# Antibody swaps against dTDP-4-dehydrorhamnose 3,5-epimerase (RfbC)

Target, RfbC: MELGFSTYNLETHQTKDTSDSRVNGELTVVWRDWDEIINVPKMVYVNSVNPKQVKGPHLHQNRTTYFYCIDGKIVIIIQDKKGDFHEIESESGKPILVSVSNGVGAAIINPGNNVAKVLVLADIAWKPNDNEMKNIKFEDYDWNKWK

Starting Fv, with heavy chain (HC) and light chain (LC) each numbered sequentially: VH: EVQLVQSGAEVKKPGASVKVSCKASGYTFTYYTIYWVRQAPGQGLEWIGEISPSSGNTNFNEKFKSRATLTVDTSTSTAYLELSSLRSEDTAVYYCARSSSFDYWGQGTLVTVSS VL: DIQMTQSPSSLSASVGDRVTITCKASQNILYYVAWFQQKPGKAPKGLIRSADILQSGVPSRFSGSGSGTDFTLTISSLQPEDFATYYCQQYLDDPTTFGQGTKVEIK

The two are predicted to dock like this:
């Protein structure tokens, strides 16, 4: 029954100049140490995806990962335990955080024409050659859908 | 319905090669990896290797890497296993199967290696 | 390589019995376990995938359970056609590996 992923709308605020109250930007809150909806991050990084390229499909044996597209557009493709595919579109103007539980296969594709940048939080830090990430196959999936 | 139909039994001398075919039907051939396993008489199942029909990419059990060749013909939806330098311990039933969880199997091809 | 160790290697049972077969992985394989039935002279037939998901057309008396390293195949009420050899498989990691088999015989 559990799908192994969740989406959260991120808290966003307009910011204003202290002298004249002009809007000078926007603040998007990704994580605070009292936010109980995500696990405490142990690693934070930015991942880039070139146009039309796919990263994965992979799963992590122990690590939960959280994805926020900060520039461009991505689609996160998740295969649940039954083998059904879920496609989550994420883009820089729509601040959502997508969690992927350990043991759940996921891939990221950039369907756009520009490099996409994805902020990633992980509750277990990556170490080189730790063999925690496994390459998997998404069988019965039409990748050409995003070309 | 999904079917994997293999070529018939073979009898070979030591040192020869054998090529087993596996014709797939009832599904989109290029969407699923084809796996090859064998079962020696009275023994369990042993993985030989796999091939992705869409890319031609292969992966092999190290035991067979030097002697096994996997190919596909997407126009006929057929996968092939070729095993060279045959020895008597290669006597087995050879199976093709679809998907990493082996959801559909071919009927098997008996290869007998004897002098 | 991940070893899959089945137990028992054989068992005798009567029609109507509840049969359990276990499979232990040498390392964590999450739920990436399949179970197969093989009758003499026949190809294996898939029973279970993803540790506990029944393959299409498989009778509901078959069930799977477990995660991590310990997995179980259960036949709730053994039928005459269930006398066969059963194999587990891990398919998380290359090379995919099989248990040595469990032969279920008539008592």
């Amino acid at each position: 029954m559990e799908l192994g992923f969740s989406t959260y709308n991120l808290e966003t605020h307009q910011t204003k100049d202290t002298s004249d109250s002009r809007v000078n930007g926007e603040l998007t809150v990704v994580w605070r140490d009292w936010d109980e909806i995500i696990n405490v991050p142990k690693m934070v990084y930015v991942n880039s995806v070139n146009p039309k390229q796919v990263k994965g499909p992979h799963l992590h044996q122990n690590r939960t990962t959280y994805f926020y597209c900060i520039d461009g557009k991505i689609v996160i493709i998740i295969q649940d335990k039954k083998g059904d595919f879920h496609e989550i579109e994420s883009e820089s103007g729509k601040p959502i955080l997508v969690s992927v539980s350990n043991g759940v296969g996921a891939a990221i594709i950039n369907p756009g024409n520009n490099v996409a940048k994805v902020l990633v939080l992980a509750d277990i830090a990556w170490k080189p050659n730790d063999n925690e990430m496994k390459n998997i196959k998404f069988e019965d999936y039409d990748w050409n859908k995003w070309k | 319905e999904v079917q994997l139909v293999q070529s018939g039994a073979e009898v070979k001398k030591p040192g020869a090669s054998v090529k087993v075919s596996c014709k797939a039907s009832g599904y989109t051939f290029t969407y699923y990896t084809i796996y090859w396993v064998r079962q020696a008489p009275g023994q369990g199942l042993e993985w030989i290797g796999e091939i992705s029909p869409s890319s031609g990419n292969t992966n092999f059990n190290e035991k067979f890497k030097s002697r096994a060749t996997l190919t596909v013909d997407t126009s006929t939806s057929t996968a092939y296993l070729e095993l060279s330098s045959l020895r008597s311990e290669d006597t087995a039933v050879y199976y093709c199967a679809r998907s990493s969880s082996f959801d559909y199997w071919g009927q098997g091809t008996l290869v007998t290696v004897s002098s | 390589d991940i070893q899959m160790t089945q137990s028992p290697s054989s068992l005798s049972a009567s029609v109507g019995d509840r049969v359990t077969i276990t499979c232990k992985a040498s390392q964590n394989i999450l739920y990436y376990v399949a179970w197969f039935q093989q009758k003499p002279g026949k190809a294996p037939k898939g029973l279970i995938r993803s540790a506990d998901i029944l393959q299409s057309g498989v009778p509901s008396r078959f069930s799977g359970s477990g995660s991590g390293t310990d997995f179980t195949l259960t036949i709730s009420s053994l039928q005459p056609e269930d006398f066969a050899t059963y194999y587990c498989q891990q398919y998380l990691d290359d090379p995919t590996t099989f248990g040595q088999g469990t032969k279920v015989e008539i008592k």

All structures and binding changes here are computational predictions, and none is confirmed by measurement.

## LC L30Q

Problem: How does LC L30Q, in CDR-L1, compare with the starting design, our first parent sequence?

Solution: Predicted affinity falls sharply. LC Leu30 packs against target Gln61, and glutamine replaces its hydrocarbon tip with a polar amide. The mutant has no reliable pose, so the contacts cannot explain the drop. The parent sequence stays.

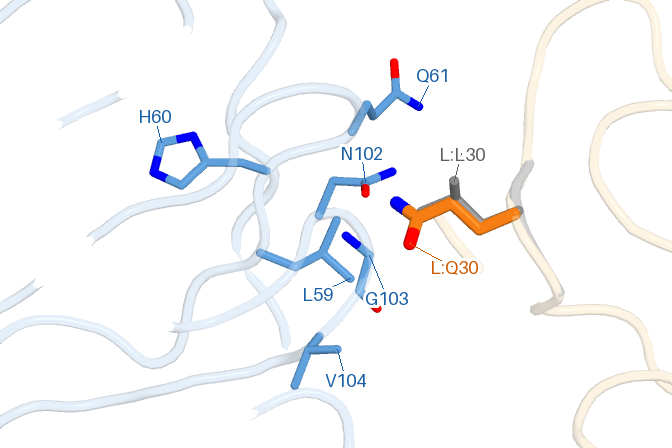
LC L30Q overlaid on the parent pose near target Leu59, Gln61 and Gly103, with the old side chain gray, the new one orange and target residues blue. Here and below, any dashes link polar atoms that lie close in one sampled model; some don't hold up in repeat predictions, and the text doesn't count them.

## LC I53V

Problem: What does LC I53V do in CDR-L2?

Solution: The mutant is predicted to bind more weakly and is dropped. LC Ile53 lies against target Lys81 and Lys82, whereas valine, one carbon smaller, only grazes Lys81. Lost packing against the lysines probably outweighs new contacts from HC Tyr31 to target Asp142 and HC Ser99 to target Glu139.

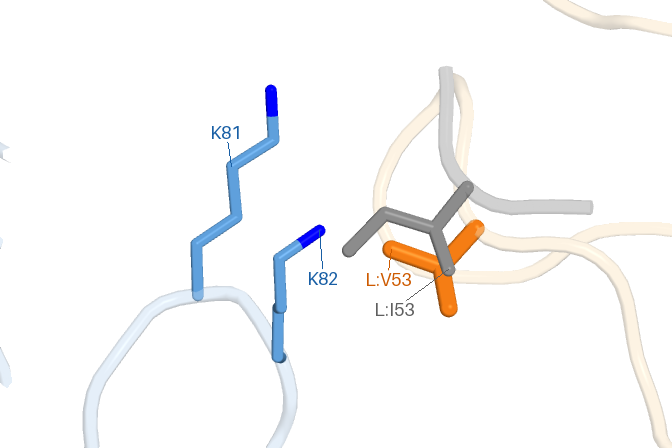
LC I53V beside target Lys81 and Lys82.

## HC Y31N, T33K and E50Q

Problem: How do HC Y31N and T33K in CDR-H1 fare with HC E50Q in CDR-H2?

Solution: The calculation strongly disfavors them, and the parent sequence stands. HC Tyr31 contacts target Asp140, while HC Thr33 packs on target Lys137 and HC Glu50 forms a salt bridge with it. Removing a negative charge and adding a positive one plausibly repels that lysine, though no dependable pose shows this.

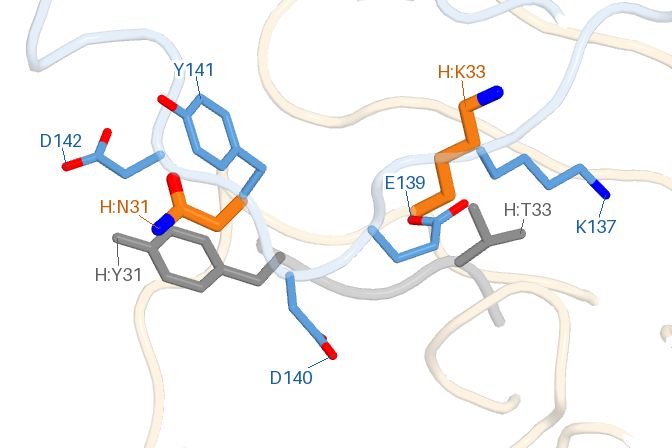
HC Y31N and T33K near target Lys137, Glu139 and Asp140.

## LC N28D, Y31K and L92H

Problem: What follows from LC N28D and Y31K in CDR-L1 plus LC L92H in CDR-L3?

Solution: Predicted affinity falls steeply, so none is kept. LC Asn28 brushes target Gln61, LC Tyr31 rests on target Lys81, and LC Leu92 packs against target Leu59 and Lys134. The swaps may set lysine against lysine and weaken a hydrophobic contact, but the mutant's placement is uncertain.

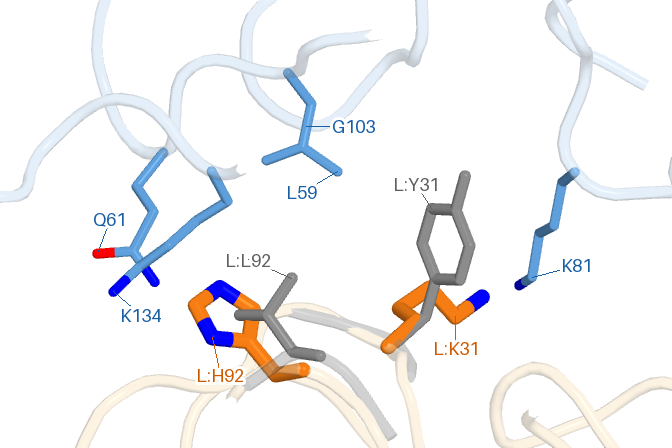
LC L92H and Y31K overlaid on the parent pose near target Leu59, Lys81 and Lys134.

## HC Y31W, HC S99D and LC I53T

Problem: How does a mutant with HC Y31W, HC S99D in CDR-H3 and LC I53T compare?

Solution: It is predicted to bind far more weakly and is discarded. HC Ser99 hydrogen-bonds to target Glu139, which an aspartate could repel. Tryptophan adds bulk beside target Asp140, and threonine offers target Lys81 and Lys82 less nonpolar surface. With no trustworthy pose, these remain possibilities.

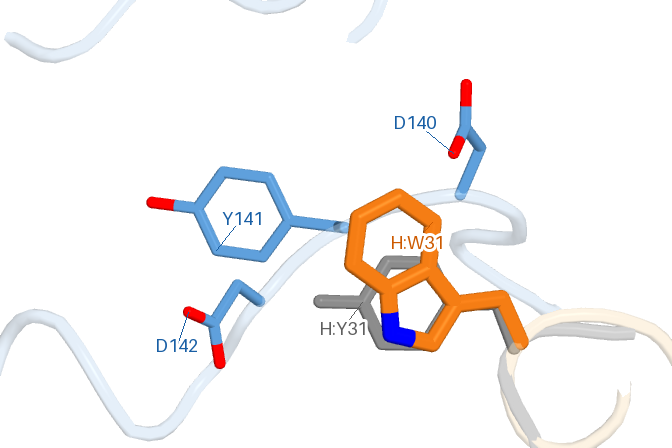
HC Y31W overlaid on the parent pose near target Asp140, Tyr141 and Asp142.

## HC Y32E, LC Y31L and LC D93E

Problem: What happens with HC Y32E in CDR-H1, LC Y31L, and LC D93E in CDR-L3?

Solution: The mutant is heavily disfavored by the calculation and is set aside. HC Tyr32 packs on target Glu139 and Asp140 and hydrogen-bonds to the latter, so glutamate would probably face like charges. The LC swaps remove the ring on target Lys81 and lengthen the acid paired with target Lys134. No convincing pose emerges to separate these effects.

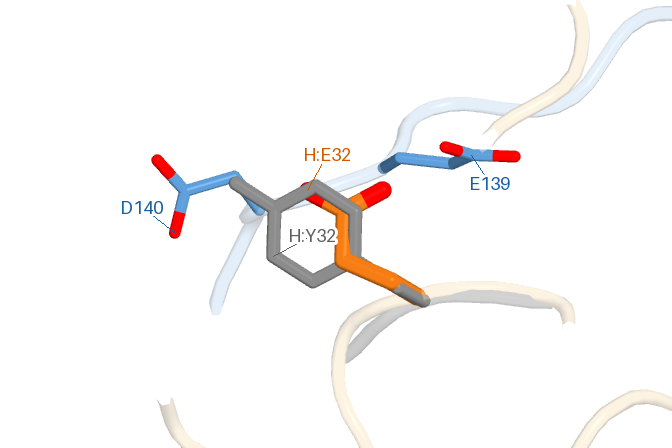
HC Y32E overlaid on the parent pose beside target Glu139 and Asp140.

## HC Y31D, LC Y32F and LC R49L

Problem: What comes of HC Y31D, LC Y32F in CDR-L1 and the framework swap LC R49L?

Solution: Predicted affinity falls a long way, leaving the parent sequence unchanged. LC Arg49 hydrogen-bonds to the backbone of target Lys82, which a leucine side chain cannot do. LC Tyr32, lying on target Leu59, loses its hydroxyl, and HC Asp31 brings an acid toward target Asp140. Any could contribute, as the pose is unresolved.

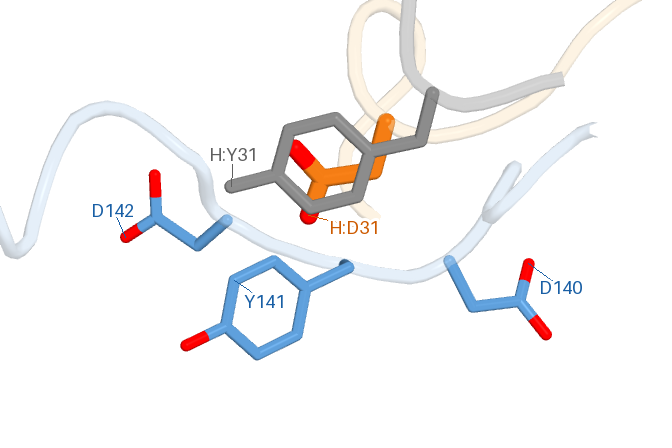
HC Y31D near target Asp140, Tyr141 and Asp142.

## HC E50Y, HC S99Y and LC L92D

Problem: What is the effect of HC E50Y, HC S99Y and LC L92D?

Solution: This mutant is predicted to bind much more weakly and is not retained. Bulky rings replace the salt bridge partner of target Lys137 and the small hydrogen-bond partner of target Glu139. Aspartate also seems ill suited to packing on target Leu59, although the mutant cannot be placed reliably.

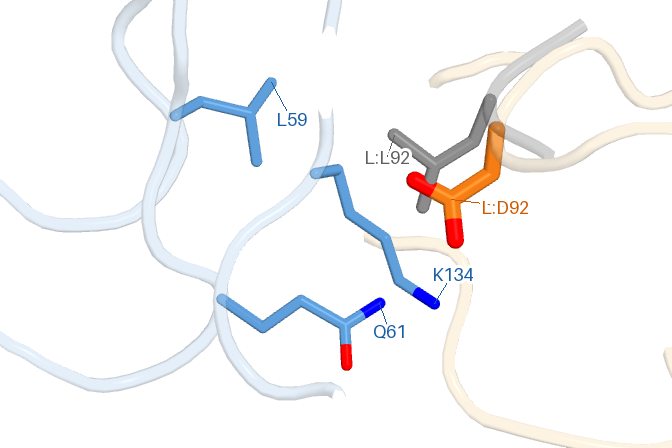
LC L92D overlaid on the parent pose near target Leu59, Gln61 and Lys134.

## HC Y32S, S54Y and S55D

Problem: How does HC Y32S fare with HC S54Y and S55D in CDR-H2?

Solution: Predicted affinity rises, and this mutant becomes the parent sequence. HC Ser32 gives up tyrosine's packing but still hydrogen-bonds to target Asp140. HC Tyr54 reaches target Lys147 with a hydrogen bond that serine lacked, while HC position 55 has no lasting contact before or after.

Elsewhere, HC Arg98 gains a salt bridge to target Asp140, HC Tyr31 a hydrogen bond to target Asp142, and HC Ser99 packing on target Glu139. The smaller serine may let this acidic loop settle closer, but no single swap can be credited.

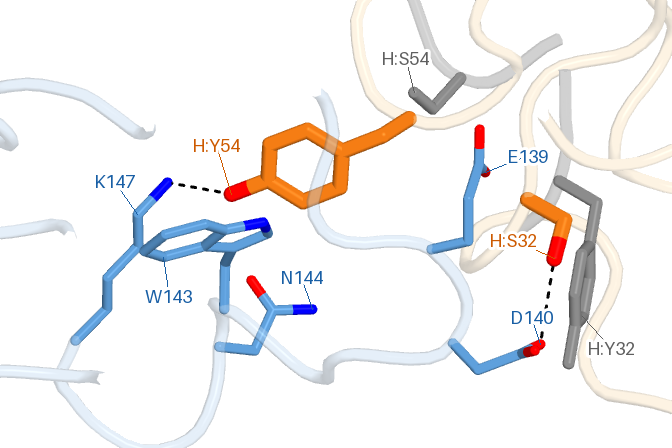
HC Y32S and S54Y with target Glu139, Asp140 and Lys147.

## HC Y54S, HC R98S and LC L92N

Problem: What do HC Y54S, HC R98S in CDR-H3 and LC L92N do to the new parent sequence?

Solution: The calculation disfavors them by a wide margin, and they are dropped. The HC swaps remove the side chains that bond to target Lys147 and Asp140, and asparagine puts a polar group where leucine meets target Leu59. These losses may add up, but there is no credible pose to check.

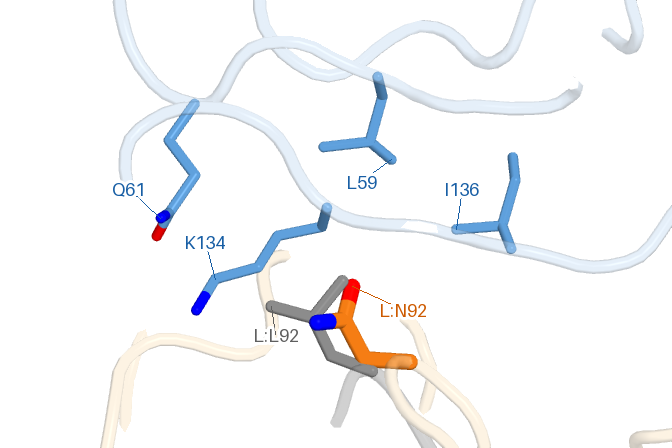
LC L92N near target Leu59, Lys134 and Ile136.

## HC Y35P, HC Y54N and LC L92T

Problem: How does HC Y35P in CDR-H1 combine with HC Y54N and LC L92T?

Solution: Predicted affinity falls markedly, and the parent sequence remains. HC Tyr35 only skims target Lys137 and Glu139, but proline could distort the binder's backbone. Asparagine may fall short of target Lys147, and threonine may cover target Leu59 and Lys134 less well. The pose is too uncertain to tell.

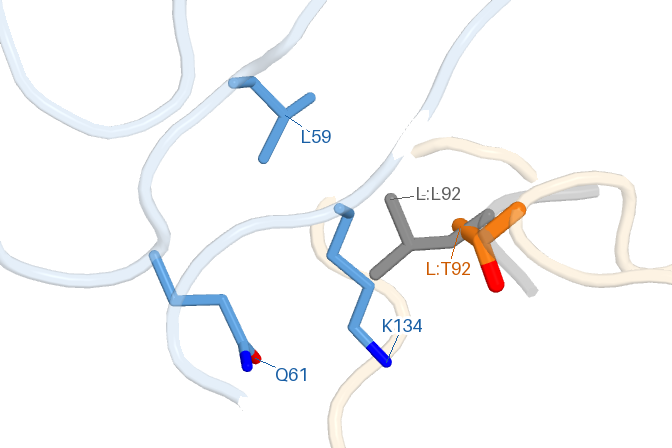
LC L92T near target Leu59, Gln61 and Lys134.

## HC Y31G

Problem: What does HC Y31G do alone?

Solution: The mutant is predicted to bind more tightly and becomes the parent sequence. HC Tyr31 packs along target Asp140, Tyr141 and Asp142 and hydrogen-bonds to Asp142. Glycine keeps only the backbone-to-backbone hydrogen bond with Asp140, so the ring appears dispensable. HC Asp103 also no longer sits close to target Asp140, and relief of that repulsion may explain the gain.

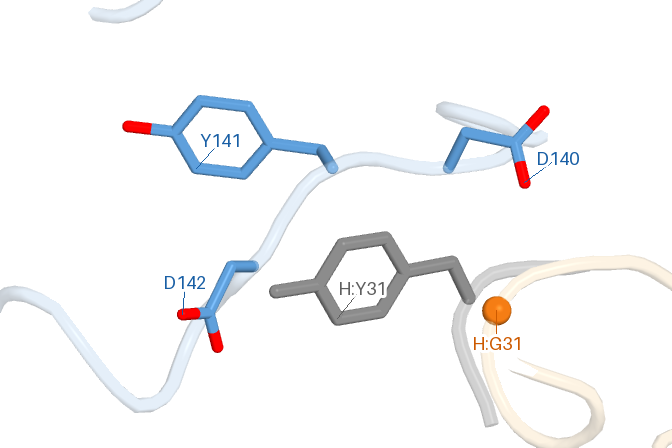
HC Y31G beside target Asp140, Tyr141 and Asp142.

## HC Y35N, HC S100L and LC S50A

Problem: What results from HC Y35N, HC S100L in CDR-H3 and LC S50A in CDR-L2?

Solution: Predicted affinity falls greatly, so the swaps are not kept. HC Leu100 packs on target Lys137 and Glu139 and retains the backbone hydrogen bond to Glu139, but loses serine's side-chain bond. LC Ala50 still touches target Lys81 but cannot bond to its backbone. HC Asn35 loses tyrosine's faint contacts.

HC Thr33 gains a hydrogen bond to target Glu139, yet packing is lost at HC Ser99, LC Leu30 and LC Leu92. The cost may therefore be spread across both chains.

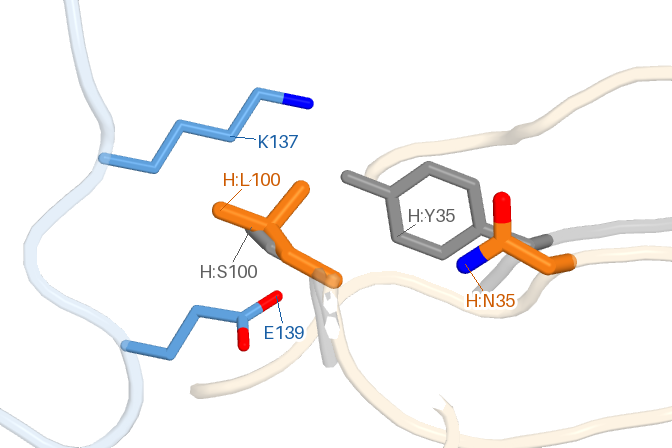
HC S100L and Y35N near target Lys137 and Glu139.

## HC S52E, HC S100N and LC L30Q

Problem: How does HC S52E in CDR-H2 fare with HC S100N and LC L30Q?

Solution: The calculation favors this mutant, which becomes the parent sequence. HC Glu52 adds a second salt bridge to target Lys137, where serine had no stable contact. HC Asn100 trades serine's side-chain bond to target Glu139 for packing and keeps the backbone bond, while HC Thr33 gains a hydrogen bond to Glu139.

LC Leu30, which in the outgoing parent packs on target Leu59 and Gly103, gives way to a glutamine that packs on Gln61 and Gly103 and hydrogen-bonds to Gln61's side chain and backbone. LC Tyr32 gains a bond to the backbone of target Gly103. Since L30Q alone is strongly disfavored in the starting design, its effect may depend on the other swaps.

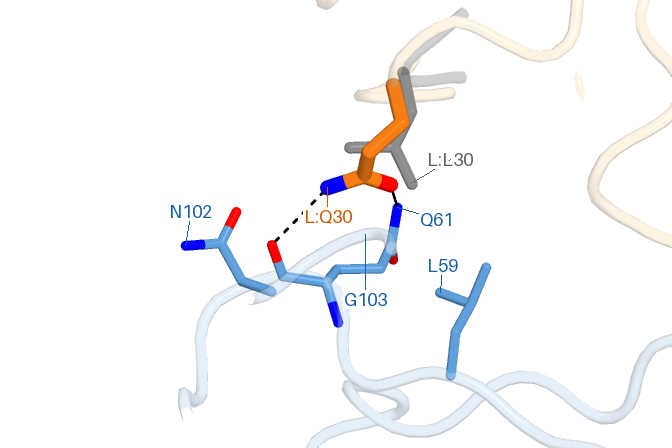
LC L30Q with target Leu59, Gln61, Asn102 and Gly103.

## What RfbC wants from a binder

The best design carries HC Y31G, Y32S, S52E, S54Y, S55D and S100N with LC L30Q. It has a confidently modelled interface and is predicted to bind far more tightly than the starting design.

Final sequence: VH: EVQLVQSGAEVKKPGASVKVSCKASGYTFTGSTIYWVRQAPGQGLEWIGEIEPYDGNTNFNEKFKSRATLTVDTSTSTAYLELSSLRSEDTAVYYCARSNSFDYWGQGTLVTVSS VL: DIQMTQSPSSLSASVGDRVTITCKASQNIQYYVAWFQQKPGKAPKGLIRSADILQSGVPSRFSGSGSGTDFTLTISSLQPEDFATYYCQQYLDDPTTFGQGTKVEIK

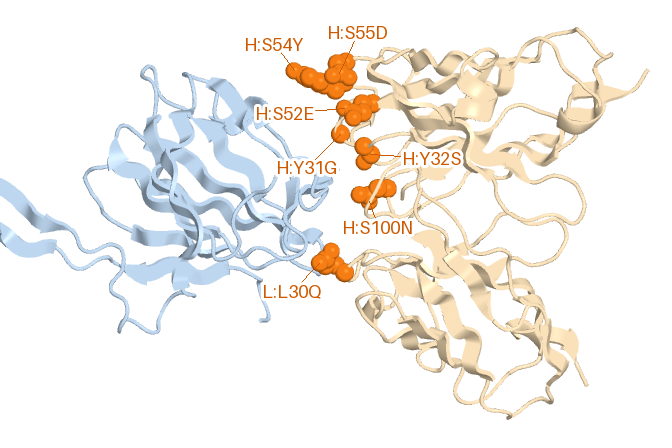
The final complex, with the target pale blue, the binder pale orange and side chains that differ from the start as orange spheres.

On the HC, the predictions favor glutamates at 50 and 52 around target Lys137. Target Glu139 and Asp140 suit compact, uncharged partners: Gly31, Ser32, Thr33, Ser99 and Asn100. HC Tyr54 and Asp55 make no steady contact in the final model, so their value is unclear.

On the LC, the predictions favor surrounding target Lys81 and Lys82 with packing from Tyr31 and Ile53, hydrogen bonds from Arg49 and Ser50, and the charge of Asp52. LC Tyr32 and Leu92 cover target Leu59, LC Asp93 pairs with target Lys134, and LC Gln30 suits target Gln61 in the final setting.

The calculation disfavors shortening LC Ile53. It also disfavors mutants that put acids directly against target Glu139 or Asp140, lysines against target lysines, or polar residues at LC 92, though those swaps appear only in combinations.